Researcher: The target is the antirestriction protein from Marinobacter: MLVEPTVFDLMGKHCKTYSGAYWDFYKLSNGGFFMAPSGQETYALSNADNYADVELSAEATGIAIALLAYSRLSFTSSSASHTFSSQYHWVREFARNHPESTQIFRFTD
The starting minibinder is: QEIEKLKFRLREGEDLAARIIDFMAELPIGQEVAFAFFAENGDELFILITRLADDRYRVTIEDNDGERSFDVDYDEARRIVSEAFDRFRARQ

Modeller: All structures and binding changes here are computed predictions, not measurements.

Researcher: What does p.Arg9Trp + p.Phe35Tyr do to the binder?

Modeller: Arg9 lies in a loop and Phe35 in strand 2, with contacts unknown because the starting binder has no reliable placement. The design ranks worse and is also unplaced, so the start remains the template.

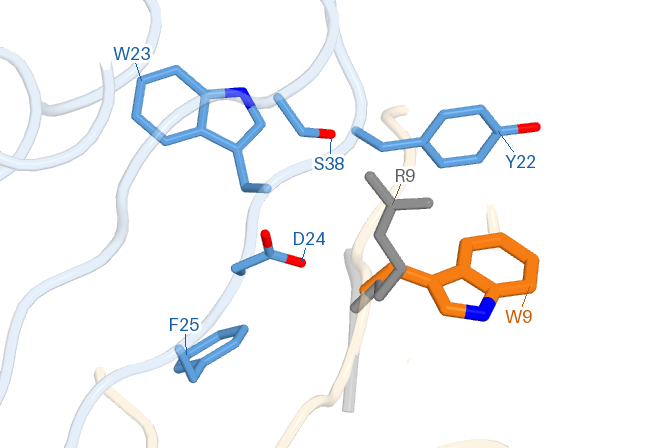
Binder p.Arg9Trp near target Tyr22 and Asp24, with the old side chain gray, the new orange and target residues blue. These views use one predicted model apiece and draw its polar contacts as dashes; some don't hold up in repeat predictions, and the text doesn't count them.

Researcher: And p.Leu10Ala + p.Gln31Ser?

Modeller: These shorten a loop residue and a strand 2 residue, neither with known partners. Predicted affinity is about unchanged, the pose stays uncertain, and neither is kept.

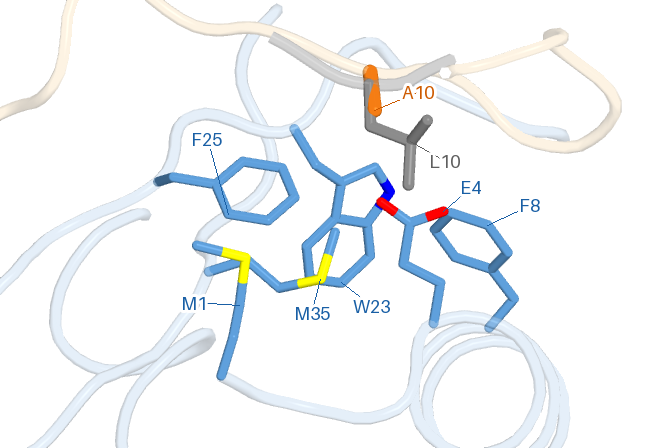
Binder p.Leu10Ala near target Phe8, Trp23 and Phe25.

Researcher: What about p.Lys5Pro + p.Glu12Pro + p.Met24Leu + p.Phe37Trp?

Modeller: They span strand 1, a loop, helix 1 and strand 2, again without known contacts. The design ranks worse and is dropped, with no dependable pose to explain why.

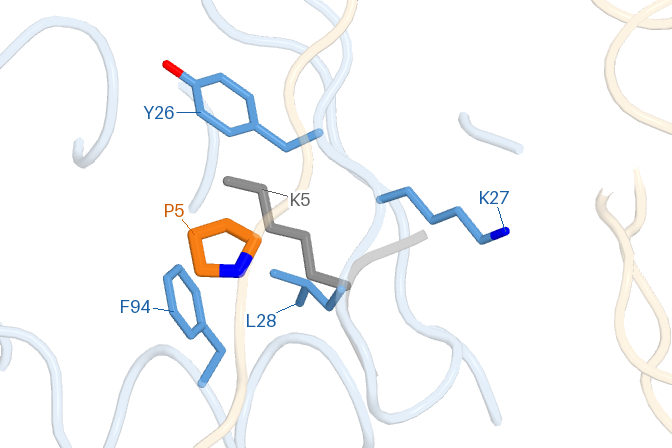
Binder p.Lys5Pro near target Tyr26 and Lys27, with the old binder overlaid on the new pose.

Researcher: How does p.Gly13Lys + p.Glu14Gly fare?

Modeller: Both are loop residues with unknown partners. Shifting the glycine and reversing the charge leaves the ranking about level and the placement unresolved. The template stands.

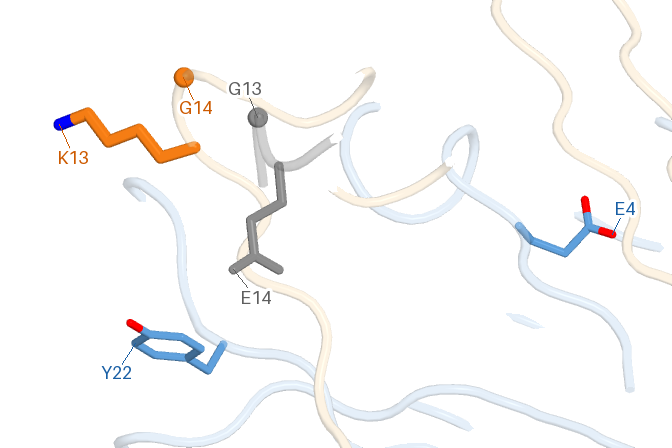
Binder p.Gly13Lys + p.Glu14Gly near target Glu4 and Tyr22.

Researcher: Next is p.Ile3Ala + p.Phe88Tyr.

Modeller: Ile3 in strand 1 and Phe88 in helix 2 have no established contacts. This design is predicted to bind more tightly and becomes the template. A pose emerges, with Ala3 against target Phe94 and Tyr88 making no lasting contact. The small methyl may let the strand approach, though neither substitution is tested alone.

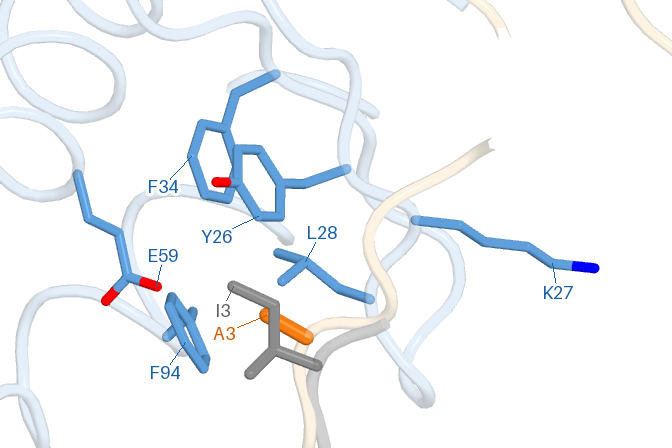
Binder p.Ile3Ala near target Leu28 and Phe94.

Researcher: What happens with p.Phe8Asn + p.Glu44Leu?

Modeller: The binder's loop residue Phe8 rests on target Phe25, while Glu44 in strand 3 grazes target Ser77. Predicted affinity decreases, so both are discarded. The pose becomes uncertain, perhaps because a polar amide cannot replace ring-to-ring packing.

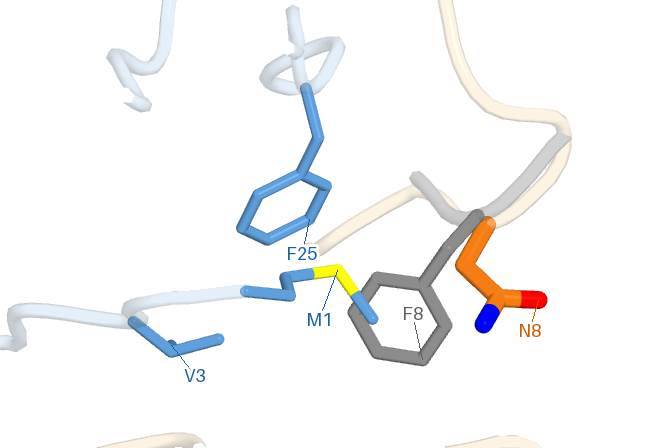
Binder p.Phe8Asn near target Val3 and Phe25.

Researcher: And p.Glu12Ser + p.Asp15Ser + p.Leu48Ile?

Modeller: Glu12 lies against target Phe8 and hydrogen-bonds to target Tyr18. Asp15 in the loop and Leu48 in strand 3 have no steady partners. The design ranks far better, giving a new template. Ser12 meets target Gly20 and pairs backbones with Ala21, Ser15 brushes target Glu4, and Ile48 packs against target Ser79 and Ala80. Binder Leu16 and Arg19 also reach target Phe25, and binder Phe23 reaches target Phe33. Smaller, uncharged loop residues may allow closer seating, but the credit is shared.

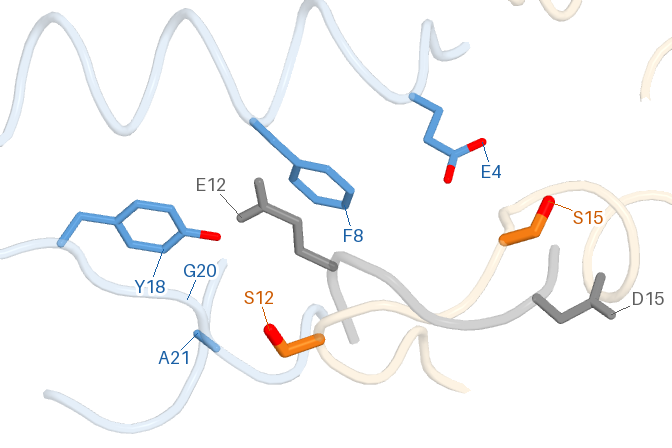
Binder p.Glu12Ser + p.Asp15Ser near target Glu4, Gly20 and Ala21.

Researcher: What of p.Leu16Ile + p.Phe46Tyr + p.Ser69Thr + p.Arg89Glu?

Modeller: Leu16 in helix 1 touches target Phe25, and Phe46 in strand 3 touches target Ser78 and Phe84. Ser69 in strand 5 and Arg89 in helix 2 have no stable contacts. Predicted affinity increases, and all four enter the template. Tyr46 adds target Thr76 and Ala80, while Ile16 shifts to target Glu4, which binder Phe37 leaves. A hydroxyl-bearing ring may suit that partly polar patch, though its contribution isn't isolated.

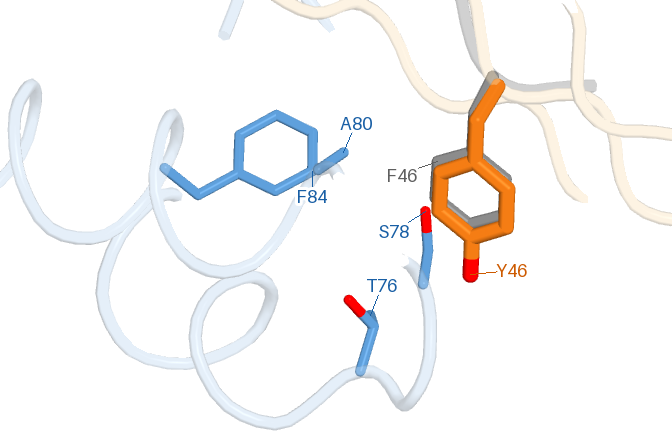
Binder p.Phe46Tyr near target Thr76, Ser78, Ala80 and Phe84.

Researcher: How about p.Lys5Arg + p.Ala36Leu?

Modeller: Lys5 lies along target Tyr26 and forms a salt bridge with target Asp24. Ala36 in strand 2 nestles against target Val3 and Phe84. The design is predicted to bind much more weakly and is set aside. No clear pose survives. Arginine preserves the charge, so crowding by leucine is a plausible cause.

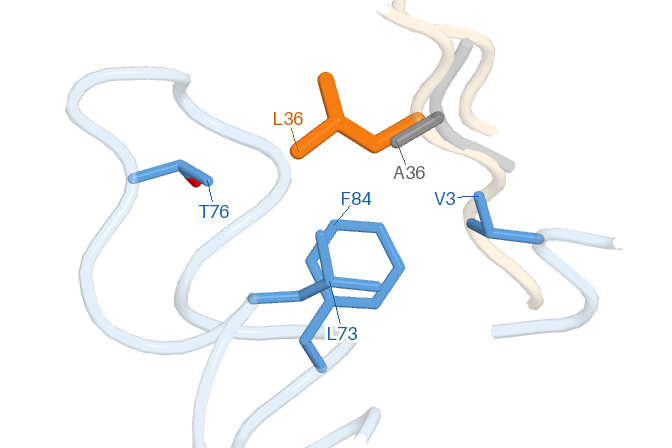
Binder p.Ala36Leu near target Val3 and Phe84, overlaid on the earlier pose.

Researcher: And p.Arg11Asn + p.Ile48Leu?

Modeller: Arg11 in the loop leans on target Tyr22, and Ile48 on target Ser79 and Ala80. This ranks far worse, leaving the template unchanged. The placement turns unreliable. Asparagine may be too short to cover the ring, or leucine's different branching may fit poorly.

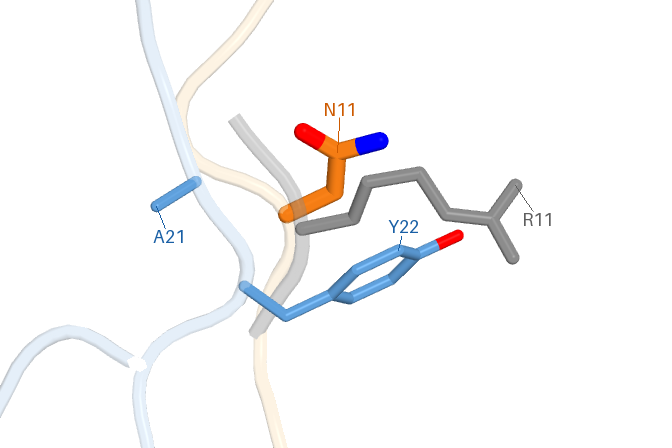
Binder p.Arg11Asn near target Ala21 and Tyr22.

Researcher: What does p.Leu10Ala + p.Ser12Glu do?

Modeller: Leu10 contacts target Glu4, Phe8 and Phe25 and pairs backbones with Trp23. Ser12 hydrogen-bonds to target Tyr18 and Ala21. Predicted affinity decreases sharply, and neither is retained. Ala10 keeps only Trp23 and Phe25, while Glu12 holds Tyr18 and touches target Phe8 but loses Ala21. Thinner hydrophobic packing probably matters now, whereas the unplaced starting binder may have had little to lose from Ala10.

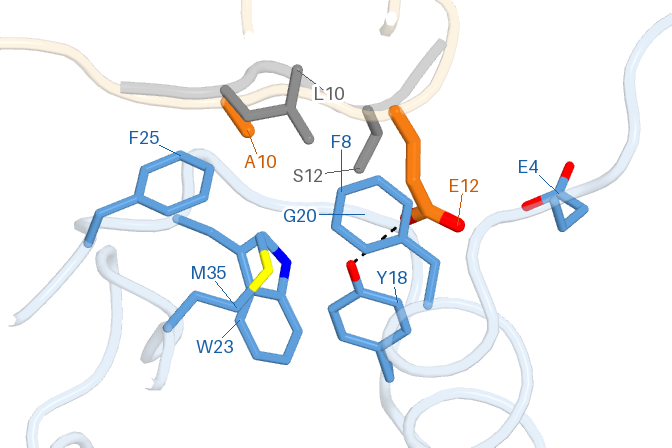
Binder p.Leu10Ala + p.Ser12Glu near target Phe8, Tyr18 and Phe25.

Researcher: Next comes p.Phe8Leu + p.Ala34Gly + p.Ala36Pro.

Modeller: Binder Phe8 contacts target Phe25. In strand 2, Ala34 pairs backbones with target Met1 and touches Thr83 and Phe84, while Ala36 meets target Val3 and Phe84. The design ranks much worse and is dropped. Its pose is unresolved, possibly because glycine loosens the strand and proline removes a backbone hydrogen-bond donor.

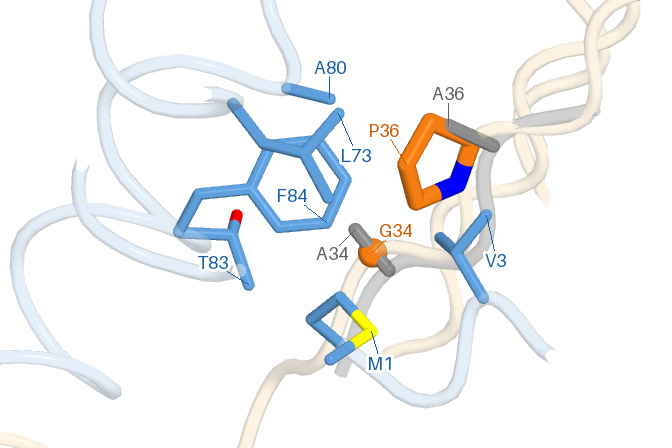
Binder p.Ala34Gly + p.Ala36Pro near target Met1, Thr83 and Phe84, overlaid on the earlier pose.

Researcher: And p.Leu10Met + p.Ala34Lys + p.Phe35Leu + p.Phe38Tyr?

Modeller: Leu10 and Ala34 hold the contacts just described. In strand 2, Phe35 touches target Leu2 and Phe38 touches target Leu73. The design is predicted to bind far more weakly, so the template stays. No trustworthy pose remains. A long, charged lysine beside target Phe84 is one suspect among several.

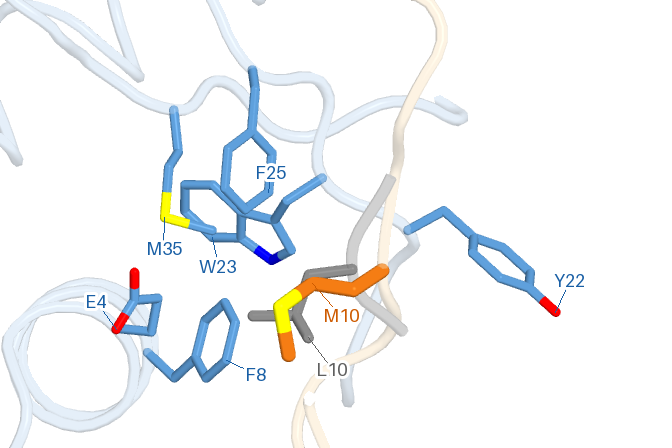
Binder p.Leu10Met near target Phe8, Trp23 and Phe25.

Researcher: What about p.Ser12Pro + p.Phe85Tyr?

Modeller: Ser12 bonds to target Tyr18 and Ala21, while Phe85 in helix 2 has no steady partner. The design ranks better and takes over as template. Pro12 trades those hydrogen bonds for packing against target Ala21 and Tyr22, and Tyr85 makes no lasting contact. Binder Ile16 moves from target Glu4 to Met35, and binder Gln31 and Val33 leave target Phe33. Proline may stiffen the loop usefully, an effect that companion substitutions could have masked earlier.

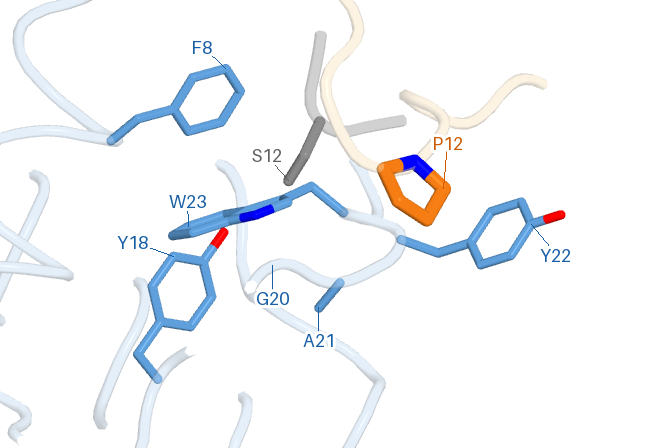
Binder p.Ser12Pro near target Tyr18, Ala21 and Tyr22.

Researcher: How does p.Arg11Lys + p.Phe23Glu turn out?

Modeller: Arg11 rests on target Tyr22, and Phe23 in helix 1 on target Phe25 and Phe33. Predicted affinity decreases steeply, and both are rejected. The pose is no longer credible, probably because a carboxylate suits that aromatic patch poorly, though lysine may contribute.

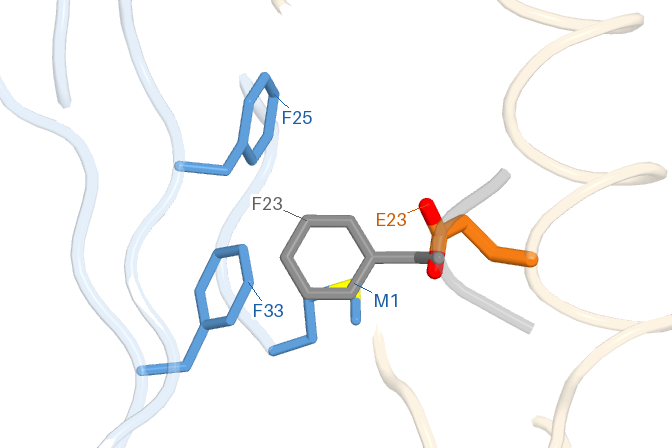
Binder p.Phe23Glu near target Phe25 and Phe33.

Researcher: And p.Lys5Pro + p.Glu26Lys?

Modeller: Lys5 forms a salt bridge with target Asp24, and Glu26 in helix 1 forms one with target Lys27. The design ranks far worse and is not kept. It lacks a settled pose. Both charge pairs are removed, and Lys26 would likely repel Lys27.

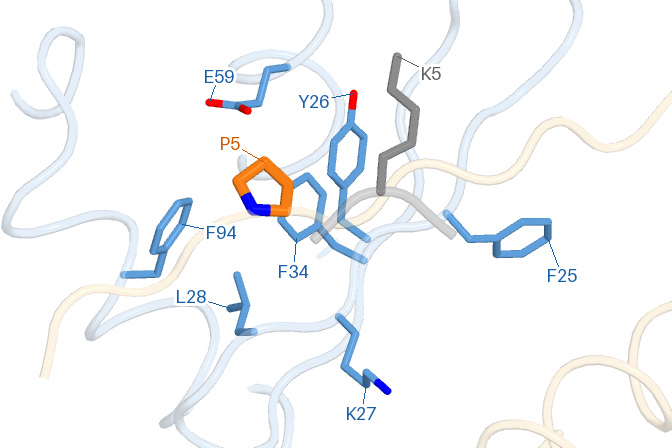
Binder p.Lys5Pro near target Tyr26 and Lys27, overlaid on the earlier pose.

Researcher: What of p.Lys5Phe + p.Leu10Met + p.Pro12Asp + p.Phe23Tyr?

Modeller: On the target, Lys5 contacts Asp24 and Tyr26, Leu10 packs against Phe8, Phe25 and Met35, Pro12 meets Ala21 and Tyr22, and Phe23 touches Phe25 and Phe33. The design is predicted to bind much more weakly, and the template holds. With the pose uncertain, the lost salt bridge cannot be separated from the altered packing.

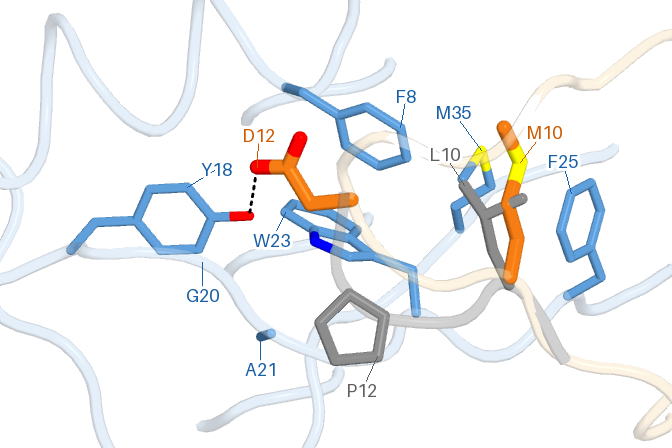
Binder p.Leu10Met + p.Pro12Asp near target Phe8, Ala21 and Phe25.

Researcher: And p.Ala3Ile + p.Ile16Pro + p.Gln31Phe + p.Ile48Leu?

Modeller: Ala3 touches target Phe94, Ile16 target Met35, and Ile48 target Ser79 and Ala80. Gln31 hydrogen-bonds to the backbone of target Gly31. The design ranks worse and is discarded. Ile3 and Phe31 touch more of the target, including Asn30, but binder Gln1 loses Asn30 and Phe94. Pro16 has no steady partner, and Leu48 keeps only Ala80. Added bulk may displace the binder's tip, and proline may disturb helix 1.

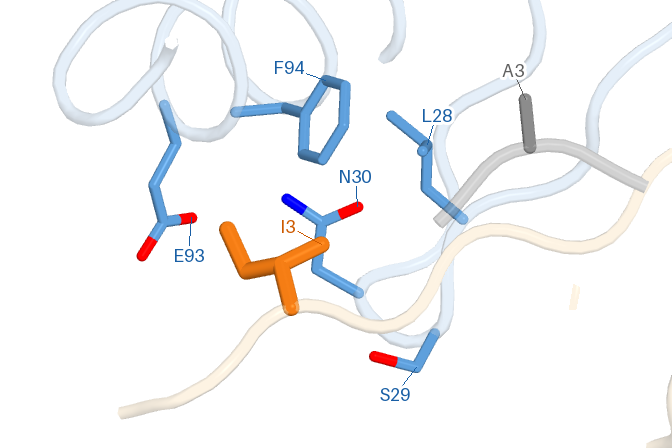
Binder p.Ala3Ile near target Leu28, Asn30 and Phe94, with the old binder overlaid on the new pose.

Researcher: What happens with p.Glu32Leu + p.Tyr46Phe + p.Tyr85Phe?

Modeller: Glu32 in strand 2 hydrogen-bonds to target Thr83, Tyr46 touches target Thr76 and Ser78, and Tyr85 has no regular partner. Predicted affinity decreases greatly, so none is kept. Leu32 touches Thr83 without bonding, and the binder loses the Glu26 salt bridge, the Gln31 hydrogen bond and Arg19's contact with target Phe25. Those losses may outweigh Phe46's added packing against target Ala80 and Phe84.

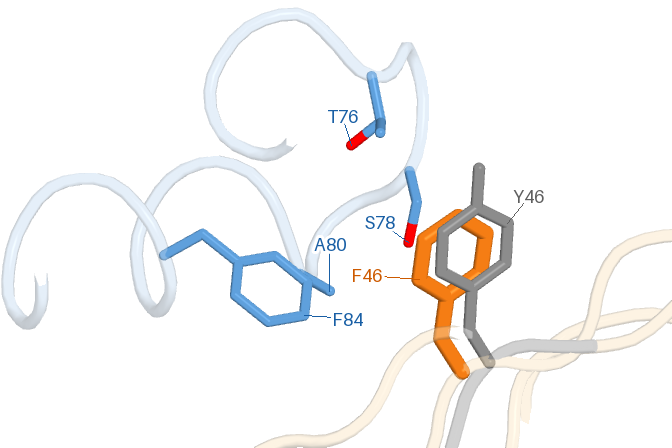
Binder p.Tyr46Phe near target Thr76, Ser78, Ala80 and Phe84.

Researcher: Which design is best overall?

Modeller: The template completed by p.Ser12Pro + p.Phe85Tyr ranks far better than the start and has a confidently predicted interface. Its sequence is: QEAEKLKFRLRPGESIAARIIDFMAELPIGQEVAFAFFAENGDELYIIITRLADDRYRVTIEDNDGERTFDVDYDEARRIVSEAYDRYEARQ

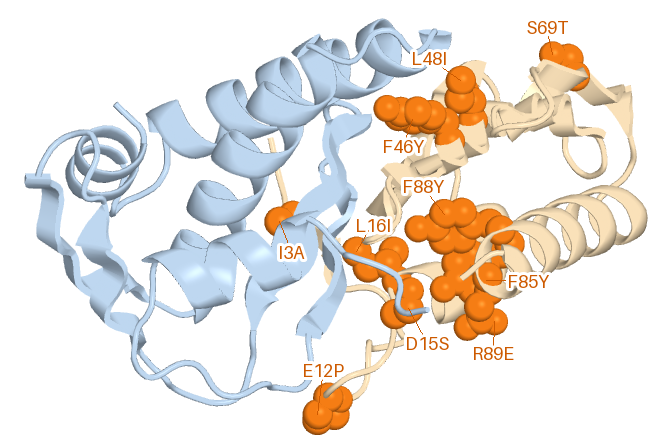
The final complex, with the target pale blue, the binder pale orange and side chains differing from the start as orange spheres.

Researcher: What does this target want from a binder?

Modeller: The predictions favor backbone pairing through binder Glu2, Glu4, Leu6 and Leu10 along the target's Trp23 to Ser29 stretch. They favor hydrophobic binder Phe8, Leu10 and Phe23 around target Phe25, with Arg11 and Pro12 against target Tyr22. Binder Lys5 and Arg9 complement target Asp24, and binder Glu4 and Glu26 complement target Lys27.

Small alanines seem to suit binder position 3, beside target Phe94, and positions 34 and 36, beside target Phe84. Binder Glu32 bonds to target Thr83, while Tyr46 and Ile48 cover the patch from target Thr76 to Ala80.

Because the substitutions come in groups, individual preferences remain inferences. The predictions disfavor enlarging those alanines, putting proline in the strands, placing polar residues against the aromatic patch and breaking the salt bridges.